The binder covers a patch of the target where a Pro-Gly-Pro loop and a tryptophan-bearing loop lie among helices, with nonpolar surface across much of the site and glutamates along one side. The target is a dATP/dGTP diphosphohydrolase MazZ domain-containing protein from Pseudomonadota. Every structure and binding outcome here is computed rather than measured.

Target sequence, possibly a single domain of the protein: MRDLGGTVELKSFDLIAHLVRQRAFSLKTFGPGPRTKGVLDHIRKELAEIESDPSDISEWVDVILLALDGAWRAGWEPEAIAEAIEAKQTKNEVRNWPDWRTADPDKAIEHVRSAEKPAAPRLSGNCGGFDG

Starting 78-residue minibinder: NPTPEERRARLERIARLEEQLVAGAISSEEDQLLAIEVGRERGESPEEVARTQAEIKEAYARAAEYLRREIAELEAQL

Modelled complex:
């Protein structure tokens, strides 16, 4: 472990530490409980904001933070959430995806369930086709 | 069938999952106690507080179930 502090180029983001911090804030501000319907309602509203200005990074970050809030409220510790993100990325990397050049760019791209493994596609820019 | 390195990695993963089970049980109890405290402060009925506690307990129990299934799968591969 190395912390070279004081240089932006060496700064790293610690997702687990962030989740601990976010959870504490969310418990104090919004109270305990799964709050699944409320979290989903907020995400829905933020999706509309993204559509209105996709270049505004803050709207995308709002959805990220809301999804993390929902995940720990569903009973997952910060380390478990971080491990699930990594595992999901690995799982998607080994799936068969259709060639993005033949897919509708305005639709979610879904993985191929029984086909040959294609070359790893680049995922297109809207809400991705990740699924579990 | 697994190599010694693969077996070690699986044992280390199991240990991490077991730590997550313990942490989750503690978090469940702490959040339920907070629900009681908040309910008292807001004048919630006993039924409202109990519902919130049950929702918390169920969420953590479902997560624990997923962790236990993964542990069992790893143990079967040792």

On the binder's first helix, Arg13, Arg16 and Gln20 meet target Glu83, Asp31 pairs with target Arg23, and Leu34 rests against target Leu27 and Pro32. The second helix, from Glu55 to Leu67, runs across both target loops. Each mutant is made from, and compared with, the best design so far, which I call the parent sequence.

### Mutant 1: position 34

The Leu34→Phe mutant should bind about as well as the parent sequence. The ring covers target Leu27 and Pro32 just as leucine does, and binder Ala35 now touches that proline too. One hydrophobic side chain apparently stands in for the other, and Leu34 stays.

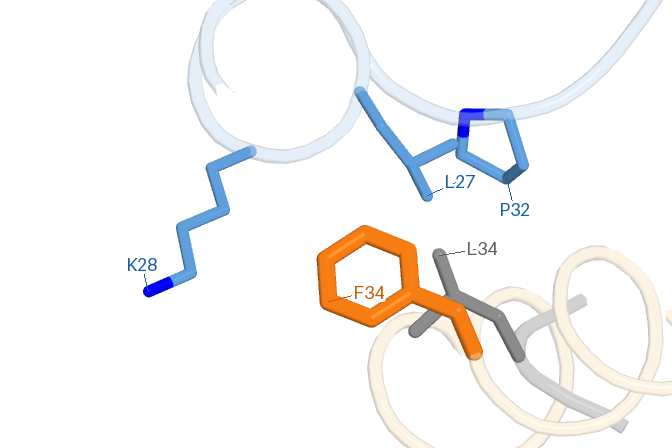
Leu34→Phe beside target Leu27, Lys28 and Pro32, with the old side chain gray, the new one orange and target residues blue. Throughout, dashed lines are the polar contacts of just the one model drawn; the text counts only contacts that most of the models share.

### Mutant 2: positions 31, 56, 59

Under Asp31→His, Ile56→Phe and Ala59→Gly, predicted binding is far worse. The original residues contact target Arg23, Gly33 and Ala74 respectively, whereas the mutant cannot be placed reliably. Extra bulk against the loop or a helix loosened by glycine could each contribute.

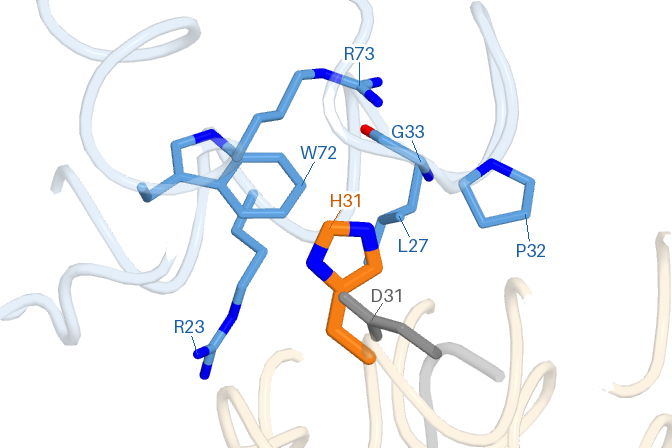
Asp31→His with target residues including Arg23, Leu27, Pro32 and Trp72.

### Mutant 3: position 34

So here's the deal with Leu34→Glu: it is predicted to bind far worse. No convincing complex emerges. Since leucine and phenylalanine both suit this spot, the likely problem is putting a carboxylate against nonpolar target Leu27 and Pro32, which cannot replace the water it would shed.

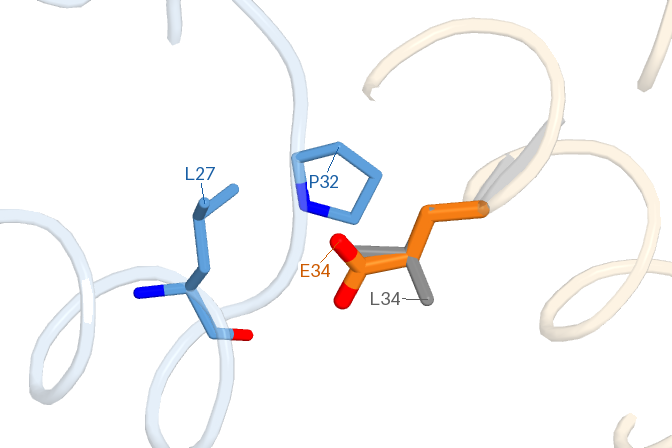
Leu34→Glu laid onto the parent's pose, beside target Leu27 and Pro32.

### Mutant 4: position 31

According to the prediction, Asp31→Ile makes the binder better at holding the target. The salt bridge to target Arg23 goes, as does binder Tyr60's hydrogen bond to that arginine, and isoleucine settles against target Leu27 and Pro32. Covering this patch seems worth more than those polar links, which must compete with water. Ile31 is carried forward.

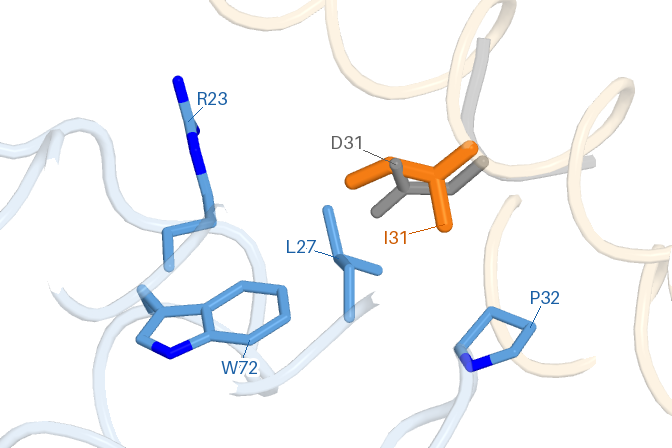
Asp31→Ile among target Arg23, Leu27, Pro32 and Trp72.

### Mutant 5: positions 56, 60, 66

Next come Ile56→Phe, Tyr60→Trp and Tyr66→Asn, and the result is a much looser predicted binder. In the parent sequence these positions lie on target Gly33, Gly75 and Trp76. The mutant's placement is uncertain, but larger rings may crowd the loop backbones, and asparagine offers the tryptophan little surface.

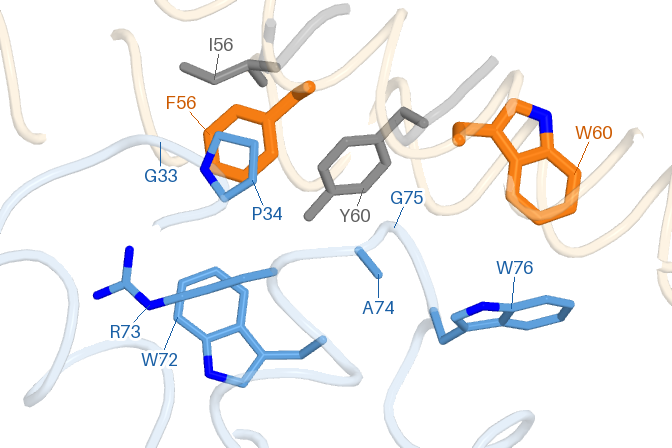
Ile56→Phe and Tyr60→Trp near target Gly33, Pro34 and Trp72 through Trp76.

### Mutant 6: positions 20, 23, 63

The Gln20→Glu, Ala23→Arg and Ala63→Val mutant should bind less tightly than the parent sequence. Binder position 20 trades its hydrogen bond with target Glu83 for a like-charge encounter, which plausibly outweighs the new arginine's salt bridge to target Glu79. Valine keeps alanine's contacts with target Gly75 and Trp76, but binder Leu67 loses touch with the tryptophan, another possible cost.

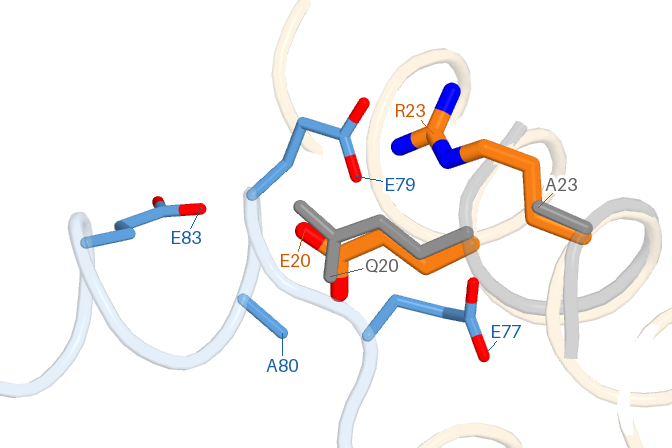
Gln20→Glu and Ala23→Arg with target Glu77, Glu79, Ala80 and Glu83.

### Mutant 7: positions 56, 59, 60

With Ile56→Gln, Ala59→Met and Tyr60→Ala, computed binding is much worse. The side chains facing target Gly33, Ala74 and Gly75 all change at once, and no dependable docking remains. Removing the tyrosine ring may leave a gap, though its share of the loss is unknown.

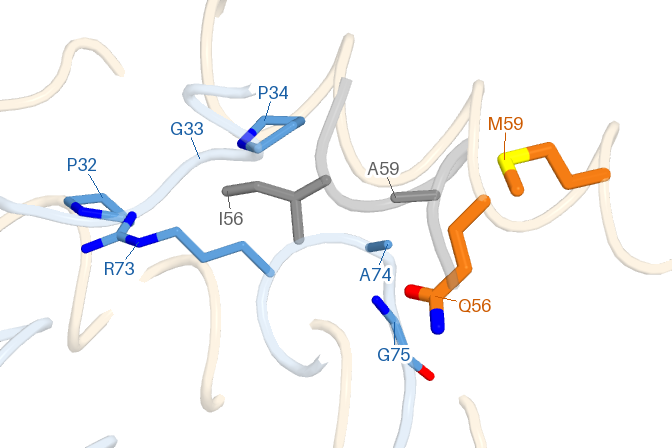
Ile56→Gln and Ala59→Met overlaid on the parent's pose, near target Pro32 through Pro34 and Arg73 through Gly75.

### Mutant 8: positions 20, 56, 60

Here's the story with Gln20→His, Ile56→His and Tyr60→Glu: expected binding drops sharply. Binder His20 hydrogen-bonds to target Glu77 and Glu83, but the whole binder shifts. Its His56 lands on target Trp72, its Glu60 only grazes target Gly75, and its Ile31 leaves target Leu27. The hydrogen bonding apparently cannot make up for the lost packing.

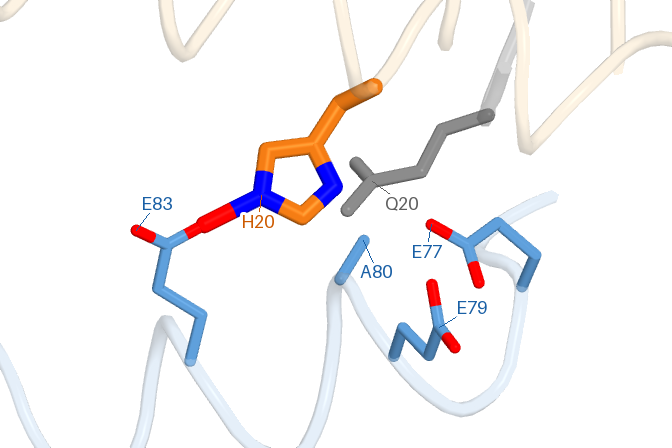
Gln20→His beside target Glu77, Glu79, Ala80 and Glu83.

### Mutant 9: positions 16, 34, 55, 56

The prediction is that Arg16→Lys, Leu34→Val, Glu55→Lys and Ile56→Val make the binder far worse at holding the target. The parent residues meet target Glu83, Leu27, Pro34 and Gly33, while the mutant has no trustworthy arrangement. The shorter valines may fall short of their partners, and valine is also a relatively poor helix former.

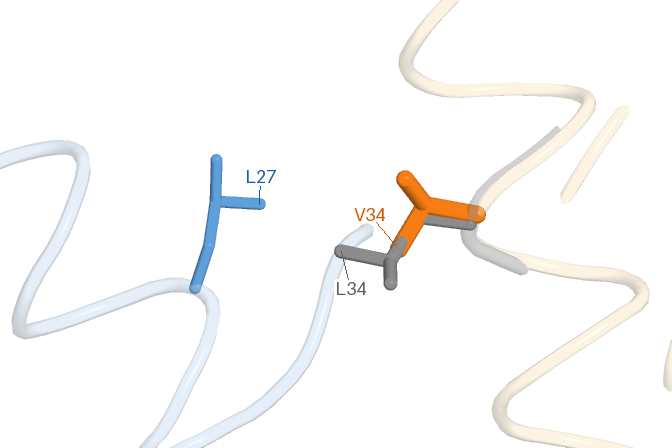
Leu34→Val superimposed on the parent's pose, next to target Leu27.

### Mutant 10: positions 20, 27, 35, 67

This time it is Gln20→Asn, Ser27→Asp, Ala35→Ser and Leu67→His, and modelled binding is far looser. With no reliable complex, I can only reason from the old contacts. Aspartate could turn a hydrogen bond with target Glu77 into repulsion, asparagine may not reach target Glu83, and target Pro32 and Trp76 both get more polar partners.

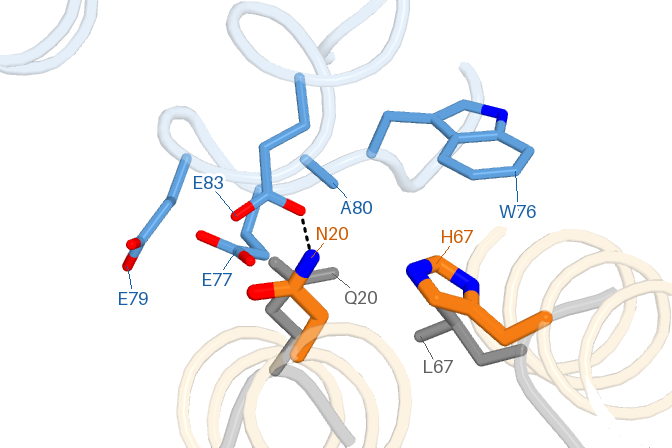
Gln20→Asn and Leu67→His with target residues including Trp76, Ala80 and Glu83.

### Mutant 11: positions 29, 55, 59

The Glu29→Arg, Glu55→Asp and Ala59→Asn mutant should bind more tightly than the parent sequence. Binder Asn59 keeps the contact with target Ala74 and adds a hydrogen bond to the backbone of target Arg73. Binder Asp55 still touches target Pro34, binder Ile56 moves from target Gly33 to Pro32, and position 29 has no lasting contact before or after. The new hydrogen bond is an appealing explanation, but it is not tested alone. All three substitutions are kept.

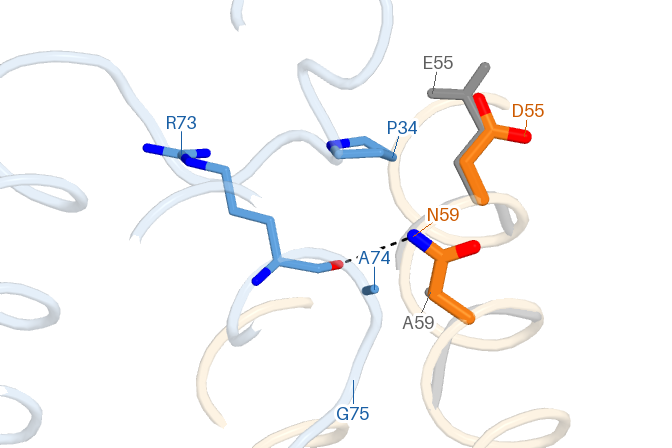
Ala59→Asn and Glu55→Asp near target Pro34, Arg73, Ala74 and Gly75.

### Mutant 12: positions 13, 24, 63

Under Arg13→Lys, Gly24→Arg and Ala63→Glu, predicted binding is far worse, with no clear docking geometry. In the parent sequence, Arg13 pairs with target Glu83, Gly24 brushes target Glu77, and Ala63 sits against target Gly75 and Trp76. A long, charged glutamate probably fits that last spot poorly.

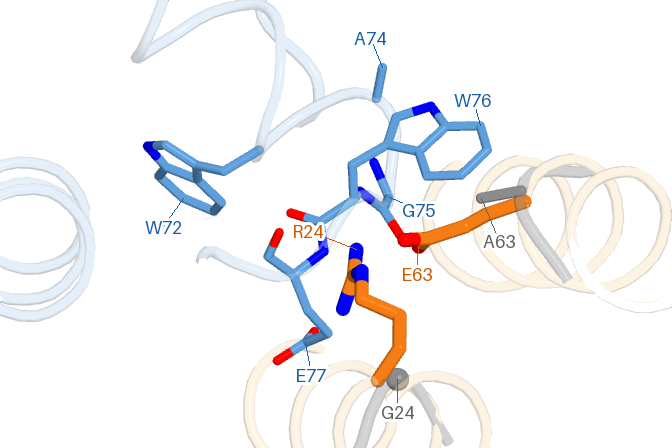
Ala63→Glu and Gly24→Arg laid onto the parent's pose, near target Trp72 and Ala74 through Glu77.

### Mutant 13: positions 13, 31, 56

As for Arg13→Lys, Ile31→Met and Ile56→Tyr, the mutant is expected to bind much worse. Both parent isoleucines touch target Pro32, so replacing them may spoil the fit around it, while lysine may pair less well with target Glu83. The modelled complex is too uncertain to tell.

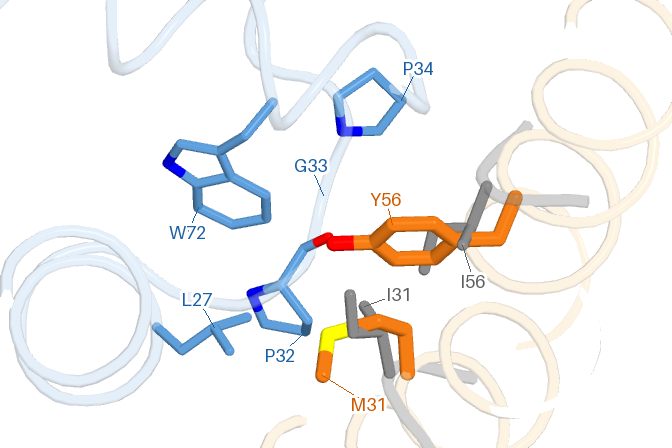
Ile56→Tyr and Ile31→Met overlaid on the parent's pose, with target Leu27, Pro32 through Pro34 and Trp72.

### Mutant 14: positions 16, 31, 55

According to the prediction, Arg16→Glu, Ile31→Glu and Asp55→Glu leave the binder about as good at holding the target. Binder position 16 swaps its salt bridge to target Glu83 for a like-charge approach. Binder Glu31 still lies along target Leu27 and Pro32 and adds a hydrogen bond to the backbone of target Gly33, while position 55 stays on target Pro34. Gains and losses may cancel, and the parent sequence is unchanged.

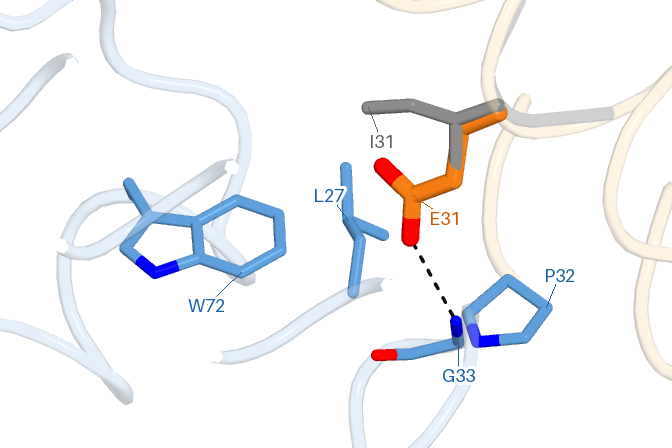
Ile31→Glu with the old binder laid onto the new pose, beside target Leu27, Pro32, Gly33 and Trp72.

### Mutant 15: positions 23, 56, 60

Here the substitutions are Ala23→Tyr, Ile56→Phe and Tyr60→Arg, giving a far weaker predicted binder with no credible placement. The replaced residues rest on target Glu77, Pro32 and Gly75. The new rings may be too bulky, and flexible, charged arginine may cover the glycine less well than a flat tyrosine.

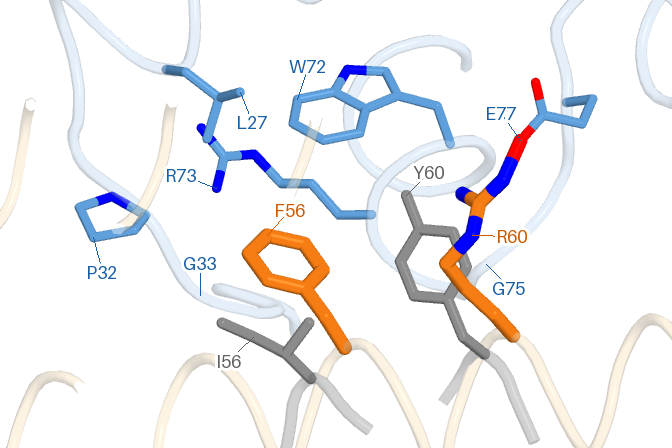
Tyr60→Arg and Ile56→Phe with target residues including Pro32, Gly33, Trp72 and Gly75.

### Mutant 16: positions 13, 56, 63

The Arg13→Lys, Ile56→Val and Ala63→Asp mutant should bind far less tightly than the parent sequence. Its contacts cannot be assigned with confidence. As in mutant 12, an acid replaces the methyl group facing target Gly75 and Trp76, but both mutants also carry Lys13, so the blame cannot be separated.

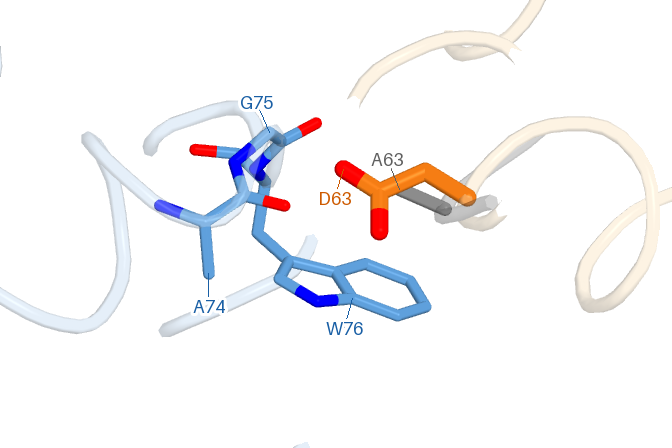
Ala63→Asp superimposed on the parent's pose, beside target Ala74, Gly75 and Trp76.

### Mutant 17: positions 19, 34, 66, 67

With Glu19→Arg, Leu34→Phe, Tyr66→Phe and Leu67→Gln, computed binding is better. Binder Phe34 spans target Leu27 and Pro32, where the parent's leucine now reaches only the former, and binder Ile31 gains contact with target Trp72. Binder Phe66 and Gln67 both remain on target Trp76. The new arginine makes no stable contact, though its charge may suit the target's acidic side. Since Leu34→Phe alone is about neutral in the starting design, the gain may depend on its companions or on the changed background. All four are kept.

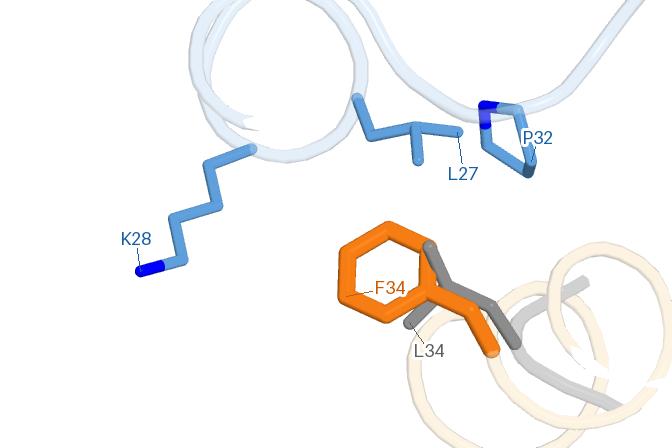
Leu34→Phe next to target Leu27, Lys28 and Pro32.

### What the target wants

Mutant 17 is the best design overall, and is predicted to bind far better than the start.

Its sequence: NPTPEERRARLERIARLERQLVAGAISSREIQLFAIEVGRERGESPEEVARTQADIKENYARAAEFQRREIAELEAQL

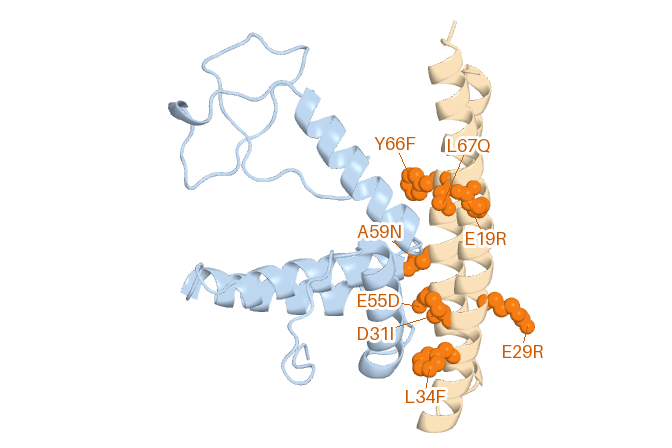
The whole final complex, with the target pale blue, the binder pale orange and side chains that differ from the start as orange spheres.

The predictions favor covering target Leu27 and Pro32 from binder positions 31 and 34. Asp31→Ile is the only improvement traced to a single substitution, and position 34 suits leucine or phenylalanine but not glutamate. Glutamate is tolerated at 31 in one combination, perhaps because it can both pack and reach the target backbone.

On the binder's second helix, the favored arrangement has Ile56 on target Pro32, Asn59 hydrogen-bonded to the target backbone, Tyr60 on target Gly75, and a small Ala63 and an aromatic residue at 66 beside target Trp76. Every mutant that replaces Ile56 or Tyr60, or puts an acid at 63, fares far worse, although always with other substitutions present.

Facing target Glu77 and Glu83, the predictions favor the binder's hydrogen-bonding Ser27 and Gln20 and its arginines at 13 and 16, with 16 apparently the more negotiable. With the same caution about combined substitutions, they argue against acids at binder positions 20 and 27, and against adding bulk at 56 or 63, where the helix lies against the target's loops.